Side-chain substitutions in an antibody Fv modelled against a Variovorax DUF302 protein

The target is a DUF302 domain-containing protein from Variovorax sp. WS11: MRAMRPFILGAAALLTACASTSTVRPVSGAKFETVCIERNADVYVEDLLPAIEDAFRRNGIATRVFDTSPAPCPYRVTYAASRRWDLKPFMSDARISLYHDRELVGEATYALPSGVFGGGGINPDKWRGASFKIDPILDKMLASLKSPG

The starting binder is an antibody Fv with heavy and light variable domains: VH: DVQLQESGPSLVKPSQTLSLTCSVTGDSDPRDAYSWIRKFPGNRLEYMGYVSSGGNAVYNPSLKSRISITRDTSKNQYYLDLNSVTTEDTATYYCANMDTFYWGQGTLVTVSA VL: DIVLTQSPATLSVTPGNSVSLSCRASQSIYKYLHWYQQKSHESPRLLIKYATKLESGIPSRFSGSGSGTDFTLSINSVETEDFGMYFCQQDYNSLFTFGGGTKLEIK

Predicted complex (target, then binder):
């Protein structure tokens, strides 16, 4: 009876409904030194591309941004994100995908809550920049590539 | 697919409050902000304000003393209240999602005695 | 407030000719400028977003250019369905604003 405290469960459910969500598919396959990042003109979160570049470079991987197909190297990064308004703009979601040729080999996603009570609502980190939101998940996605320090 | 539809009275008397509802149906994203815009006779558009997913509102300063924009998340409805209207408030009123650039059909509201 | 000034107020054109519509911002709004068309008794229709990006389903005769304070909507070979009002709108900051509009009419 005491171990199943309904009020505590209710409070935990509310906190879960307000929290951002993330998914990480860690990179599979061989180690690589360079990625080619496809610039996405439909992303209006200005600090996202620099944050992606910094994250790869921090993990020992050089980056090359390109504007037109085909990709200039075999490891290609794509990204998408949404810019929304609440007093000032914020990034509500992002997806960063890593391909070897045409095969998806890694992915990281970030999203503010989108349920009935969410809508980006009371998450305290709502207005934090792109690097704050994606650095943890990109570090996890790339963790398997960490070599011998 | 998302649809926006304005509803409310088509005729309001001066000094009364104009109240409109925007009903949003379909696969909407609750993280979006929703706006009210009006078109005056003479084809001038005025941005009135928005309400965000967090319930925060931003208003055109020219309307700030008279306007309220609110939402009911459970009904997926967005509301405009404009107090103390005059004949100069006669316009076609639109709700819009300015994150996705989709607009409702608009509703004409005439303010006259 | 960020004021958007559109010119000319009215532009008369013979179908088949090309035109340019101007929108000038009172301060730099970078690329955060959108163009709409509004025909009589219709809702505004998005043509160009973020100064230069043609919206899906809009004919390629429409194009946008500019950044900062000076923006242009161009219509190559105007067609009869193009007549109506054209508005620019900015979302650089949280107080969005529209320009005063340009009426495109048959000459």
């Amino acid at each position: 009876m005491r171990a199943m405290r309904p009020f505590i469960l209710g409070a935990a459910a509310l906190l879960t409904a307000c929290a951002s969500t993330s998914t990480v598919r860690p990179v599979s396959g061989a180690k690589f030194e360079t990625v080619c990042i496809e610039r996405n003109a439909d992303v209006y979160v200005e600090d996202l591309l620099p944050a992606i570049e910094d994250a790869f470079r921090r993990n020992g991987i050089a980056t090359r941004v390109f504007d037109t197909s085909p990709a200039p190297c075999p490891y290609r990064v794509t990204y998408a994100a949404s810019r929304r308004w609440d007093l000032k703009p914020f990034m509500s979601d992002a997806r960063i995908s890593l391909y070897h040729d045409r095969e998806l080999v890694g992915e990281a996603t970030y999203a503010l809550p989108s349920g009935v009570f969410g809508g980006g609502g009371i998450n305290p980190d709502k207005w934090r920049g792109a690097s704050f939101k994606i650095d943890p998940i990109l570090d996890k996605m790339l963790a398997s590539l960490k070599s011998p320090g | 697919d998302v649809q926006l539809q304005e509803s409310g009275p088509s005729l309001v008397k001066p000094s009364q409050t104009l109240s409109l509802t925007c009903s949003v149906t379909g696969d909407s994203d609750p993280r979006d902000a929703y706006s009210w815009i009006r078109k005056f006779p003479g084809n001038r558009l005025e941005y009135m304000g928005y309400v965000s997913s967090g319930g925060n509102a931003v208003y055109n300063p020219s309307l700030k003393s008279r306007i309220s924009i609110t939402r009911d998340t459970s009904k997926n409805q967005y509301y405009l209240d404009l107090n103390s209207v005059t004949t100069e408030d006669t316009a076609t009123y639109y709700c819009a999602n300015m994150d996705t650039f989709y607009w409702g059909q608009g509703t004409l509201v005439t303010v006259s005695a | 407030d960020i004021v958007l000034t559109q010119s000319p107020a009215t532009l008369s054109v013979t179908p088949g000719n090309s035109v340019s519509l101007s929108c000038r911002a009172s301060q730099s709004i970078y690329k955060y400028l959108h163009w709409y068309q509004q025909k009589s008794h219709e809702s505004p229709r998005l043509l160009i977003k973020y100064a230069t990006k043609l919206e899906s389903g809009i004919p390629s005769r429409f194009s946008g250019s500019g950044s900062g304070t000076d923006f242009t909507l161009s219509i190559n070979s105007v067609e009869t369905e193009d007549f109506g009002m054209y508005f620019c709108q900015q979302d650089y900051n949280s107080l969005f604003t529209f320009g005063g509009g340009t009426k495109l009419e048959i000459k």

The site centres on target strand residues R83, R84 and W85 and the adjoining loop at D86 and L87. A loop carrying D42, Y44 and E46 lies toward the light chain, and a glycine-rich stretch from L112 to G120 lies toward the heavy chain. All structures and binding outcomes here are computed predictions, not experimental measurements. Numbering is sequential along each chain. Binder residues are always marked heavy or light, and unmarked residues belong to the target. Each variant is compared with the reference, the best design so far.

The first variant, heavy D29E, lengthens a CDR-H1 aspartate that forms a salt bridge with target R84. Predicted binding is weaker, and the complex cannot be modelled reliably. Since the charge is unchanged, the extra methylene may put the carboxylate out of position.

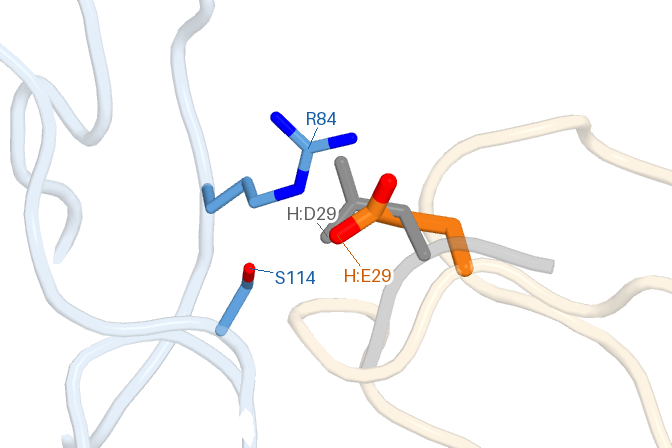
Heavy D29E beside target R84 and S114, with the old side chain gray, the new one orange and target residues blue. Throughout, dashed lines are the polar contacts of just the one model drawn; the text counts only contacts that most of the models share.

Heavy R31F replaces a CDR-H1 arginine that lies against R84, S114 and G119, hydrogen bonds to the backbone of S92 and L112, and pairs with D93. The predicted effect is strongly negative, with no dependable binding arrangement. Phenylalanine removes a like charge next to R84 but also gives up the polar contacts, which may matter more in this starting background.

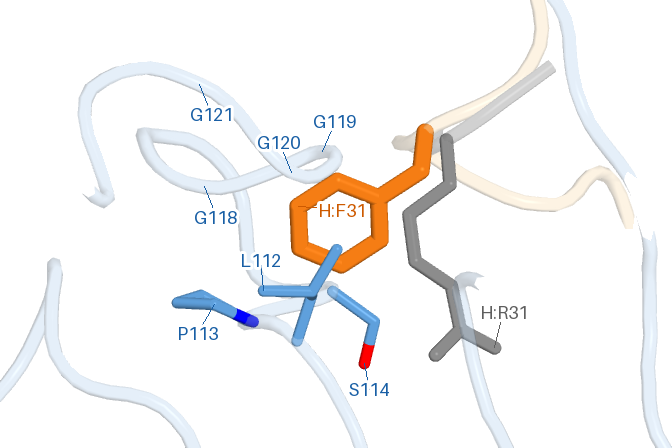
Heavy R31F, overlaid on the reference pose, near target L112 to S114 and G118 to G121.

The next variant combines light Y32F and light Y92K. The first tyrosine, in CDR-L1, hydrogen bonds to E46 and rests on R83, while the second, in CDR-L3, only grazes W85. The pair is predicted to be neutral and is not kept. Light F32 stays on R83 without the hydrogen bond, and light K92 makes only marginal contacts. Packing gained on W85 and L87 may offset the backbone hydrogen bonds that heavy R31 loses.

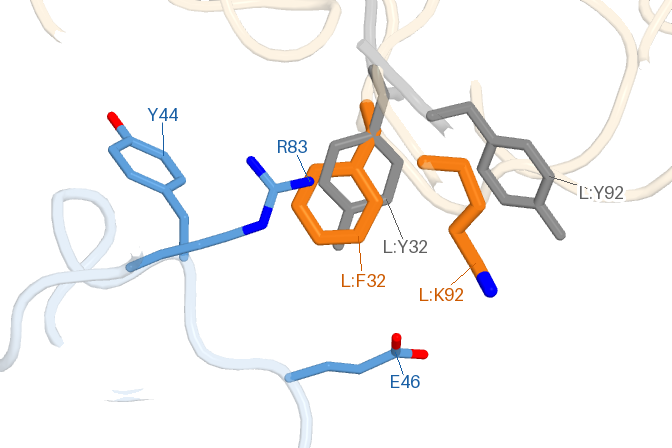
Light Y32F and light Y92K with target Y44, E46 and R83.

Heavy D99S shortens a CDR-H3 residue lying against R84, and light Y50W enlarges a CDR-L2 ring resting on Y44. Together they are predicted to be tolerated, leaving the reference unchanged. The serine hardly reaches the target, the tryptophan still covers Y44, and light K31 loses its salt bridge with E46. Neither original side chain seems indispensable.

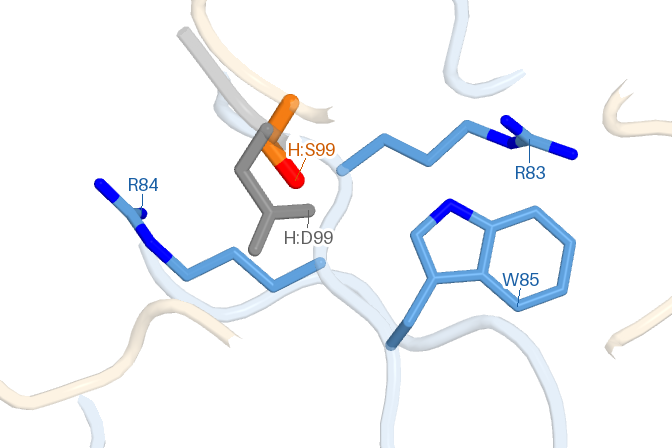
Heavy D99S near target R83, R84 and W85.

Heavy D32L exchanges another CDR-H1 salt-bridge partner of R84 for a hydrophobic residue of similar shape. The substitution is predicted to be highly damaging, and the Fv has no reliable placement. The likely reason is that leucine cannot balance the arginine's charge.

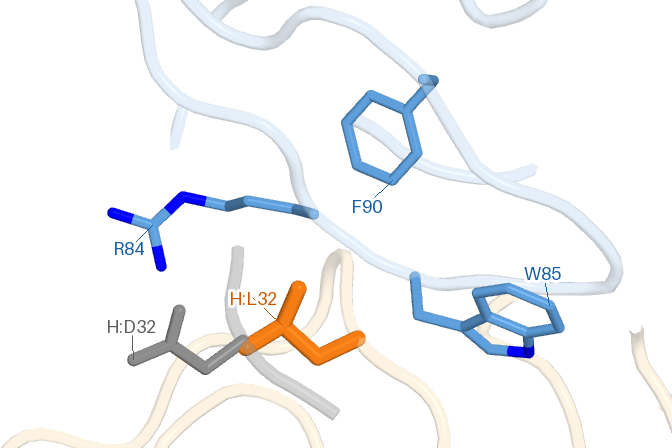
Heavy D32L with target R84, W85 and F90.

In CDR-L3, light D91N neutralises a salt-bridge partner of R83, and light F96L removes a ring that sits against W85. Predicted binding is much weaker, without a trustworthy model of the complex. Loss of the ion pair, loss of aromatic packing or both could be responsible.

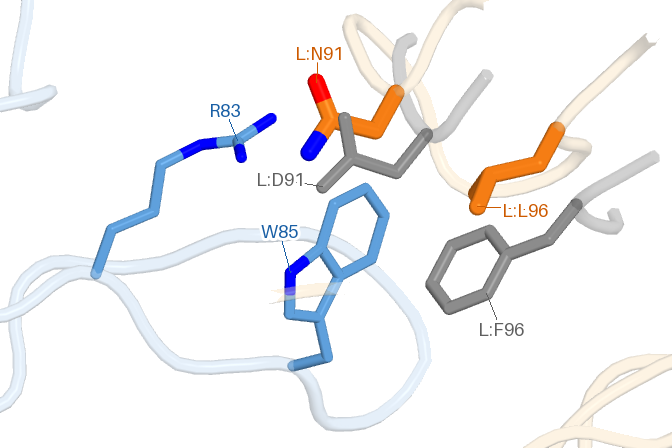
Light D91N and light F96L beside target R83 and W85.

Heavy D29E returns alongside light Y32D and light Y50I. The original residues respectively pair with R84, contact E46 and R83, and rest on Y44. This combination is predicted to be severely deleterious, and its contacts cannot be assigned. Heavy D29E already carries a penalty alone, and an aspartate near E46 might add repulsion, but the contributions cannot be separated.

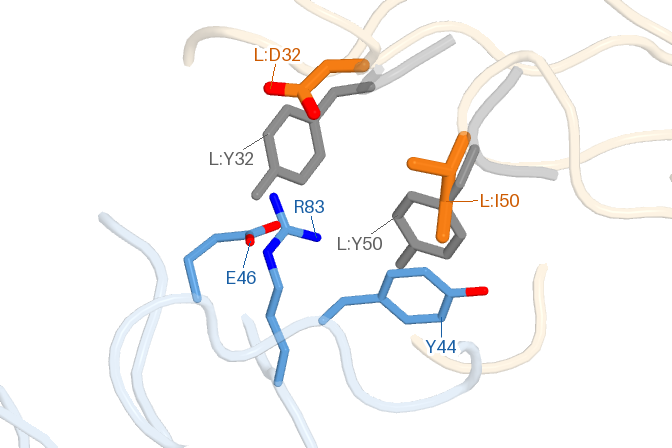
Light Y32D and light Y50I, overlaid on the reference pose, with target Y44, E46 and R83.

Light Y92K is next tested alone, replacing the tyrosine that skims W85. Predicted binding is stronger, and this variant becomes the reference. Light K92 hydrogen bonds to R83 through its backbone, heavy Y50 and heavy M98 settle against W85, and heavy V58 meets L87, although heavy R31 loses its backbone hydrogen bonds to the target. Because the new bond does not use the lysine side chain, the benefit may come from a small reseating of the Fv. The earlier neutral pair suggests that light Y32F cancels this gain in that setting.

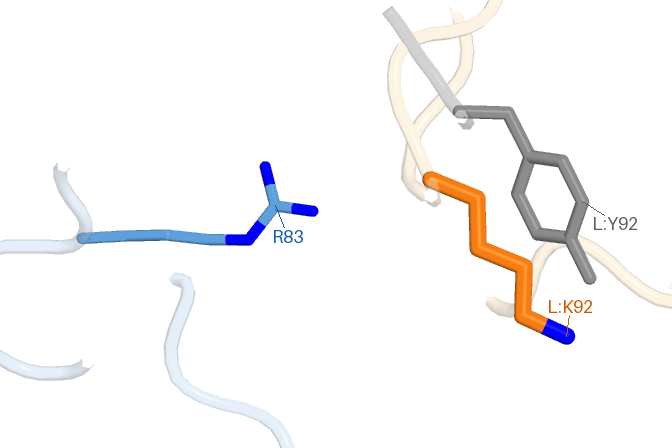
Light Y92K next to target R83.

Heavy S53N enlarges a CDR-H2 serine that, in the current reference, only brushes G119. Predicted binding is essentially unchanged, so the serine stays. The asparagine lies against G118 but gains no hydrogen bond, which may explain why its extra reach adds little.

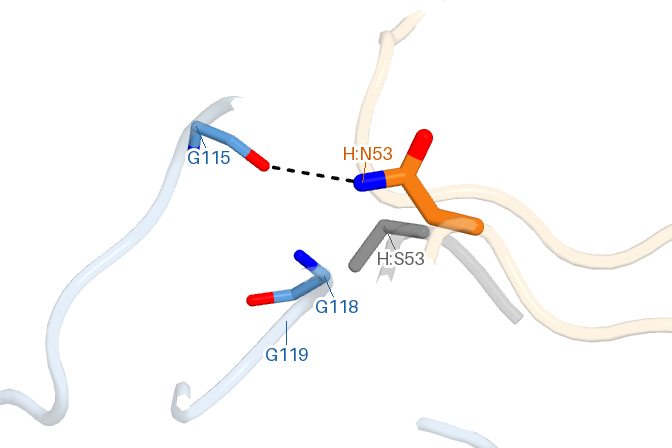
Heavy S53N near target G115, G118 and G119.

Light Y50V puts a small branched residue in place of the ring on Y44. The change is predicted to be neutral and is not retained. Valine still touches Y44, while contacts elsewhere shift from heavy M98 and heavy D99 toward CDR-H1. Taken with the tryptophan variant, this suggests that nonpolar contact of quite different sizes will serve here.

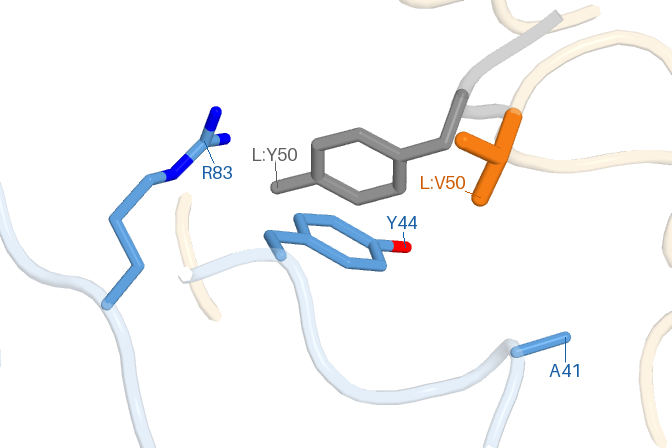
Light Y50V with target A41, Y44 and R83.

Heavy D32Y and light F96I alter, respectively, a salt-bridge partner of R84 and a ring against W85. The predicted effect is sharply negative, and no credible complex emerges. Losing the heavy-chain carboxylate could be enough, as it is with leucine, so the cost of the light-chain substitution remains unknown.

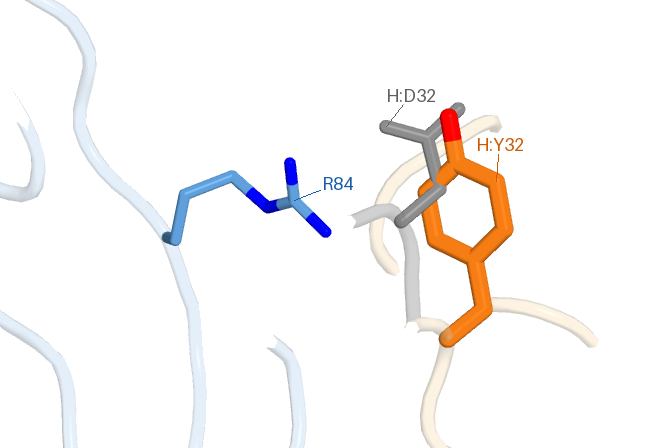
Heavy D32Y beside target R84.

Another variant joins heavy R31F, heavy M98I and light Y32F. In the reference, the arginine lies on R84 and S114, the CDR-H3 methionine touches W85, and the tyrosine contacts Y44 and R83 while hydrogen bonding to the backbone of Y44 and E46. The set is predicted to be beneficial, and all three are carried forward. Heavy F31 nestles among R84, F90, S92, L112, S114, G119 and G120, heavy I98 stays on W85, and light F32 lies against E46 and R83. The contrast with heavy R31F alone points to context: here the arginine has already lost its backbone hydrogen bonds, so trading it for a ring may cost less and relieve repulsion with R84. No single substitution can be credited.

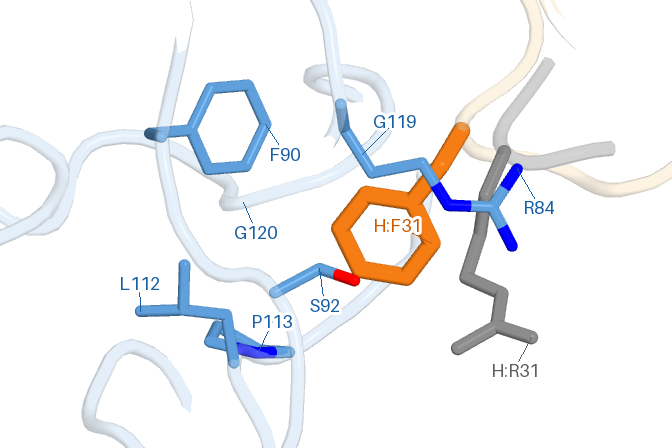
Heavy R31F among target R84, F90, S92, L112, P113, G119 and G120.

Heavy P30H replaces a CDR-H1 proline that touches S114 and shares a backbone hydrogen bond with G119. With it, heavy N56Y replaces a CDR-H2 asparagine that hydrogen bonds to D86 and lies against L87. Predicted binding is far weaker, and the binding arrangement is uncertain. A less rigid loop or a bulky ring crowding D86 could account for this.

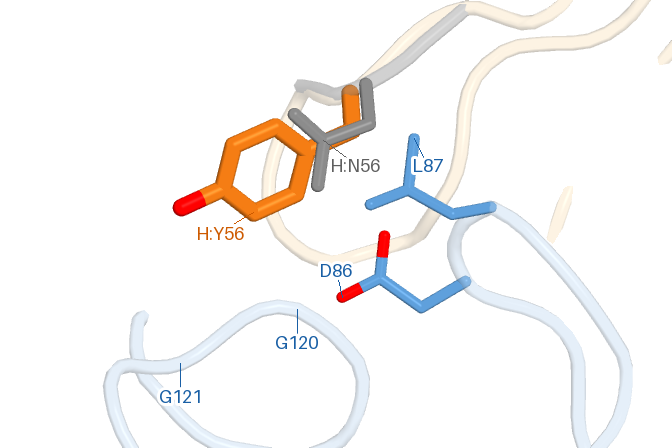
Heavy N56Y near target D86, L87, G120 and G121.

Heavy G54S adds a side chain to a CDR-H2 glycine in faint contact with F117 and G118, while light N93T alters a CDR-L3 residue at the edge of W85. The pair is predicted to be advantageous and forms the new reference. Heavy S54 hydrogen bonds to D86, K126 and the backbone of F117. Light T93 remains peripheral, though neighbouring light S94 gains packing on W85. The serine's polar network is a plausible explanation, but neither substitution is tested alone.

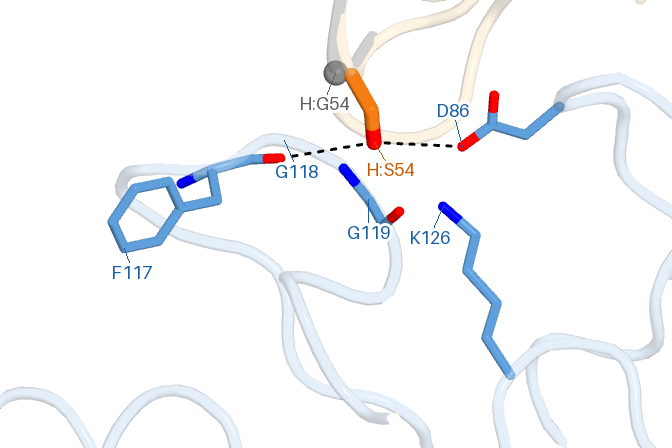
Heavy G54S with target D86, F117, G118, G119 and K126.

Light F32W enlarges the ring that now sits against Y44, E46 and R83. The predicted effect is negative, so phenylalanine remains. Tryptophan keeps E46 and R83 but loses Y44, and the salt bridge that light K92 makes with E46 in the reference disappears. The larger ring probably disturbs this closely packed corner.

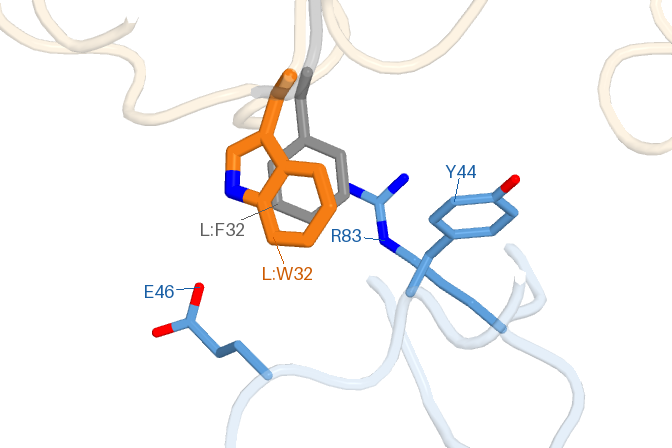
Light F32W beside target Y44, E46 and R83.

The best design carries heavy R31F, G54S and M98I with light Y32F, Y92K and N93T. Its interface is modelled with confidence, and its predicted binding is much stronger than that of the starting Fv.

Its sequence is: VH: DVQLQESGPSLVKPSQTLSLTCSVTGDSDPFDAYSWIRKFPGNRLEYMGYVSSSGNAVYNPSLKSRISITRDTSKNQYYLDLNSVTTEDTATYYCANIDTFYWGQGTLVTVSA VL: DIVLTQSPATLSVTPGNSVSLSCRASQSIYKFLHWYQQKSHESPRLLIKYATKLESGIPSRFSGSGSGTDFTLSINSVETEDFGMYFCQQDKTSLFTFGGGTKLEIK

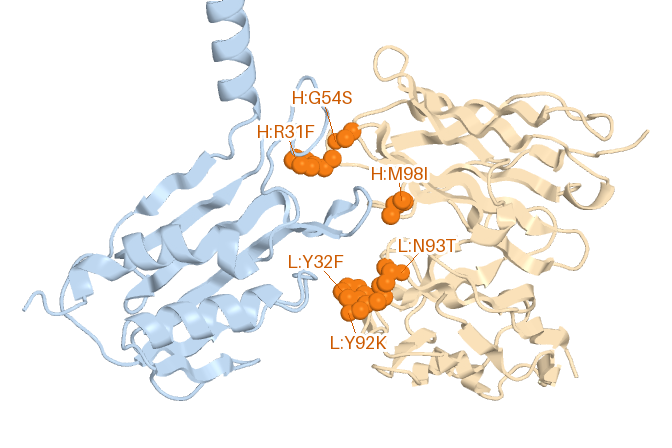
The final complex, with the target pale blue, the binder pale orange and side chains that differ from the start as orange spheres.

The predictions favor a binder that meets the target's adjacent arginines with short acidic side chains and surrounds W85 with hydrophobic ones. The clearest evidence is for aspartate at heavy 29 and heavy 32, both facing R84. Light D91 on R83 and light F96 on W85 also appear worth keeping, as do heavy P30 and heavy N56, though these are only ever changed in combination. Around D86, the models favor small hydrogen-bonding residues at heavy 52, 54 and 56. Lysine suits light 92, near E46, and phenylalanine fits heavy 31 and light 32 in the company of the other retained substitutions. Heavy 53, heavy 99 and light 50 appear more permissive. The predictions argue against lengthening heavy D29, removing the charge of heavy D32, placing tryptophan at light 32, or introducing heavy F31 on its own into the starting design.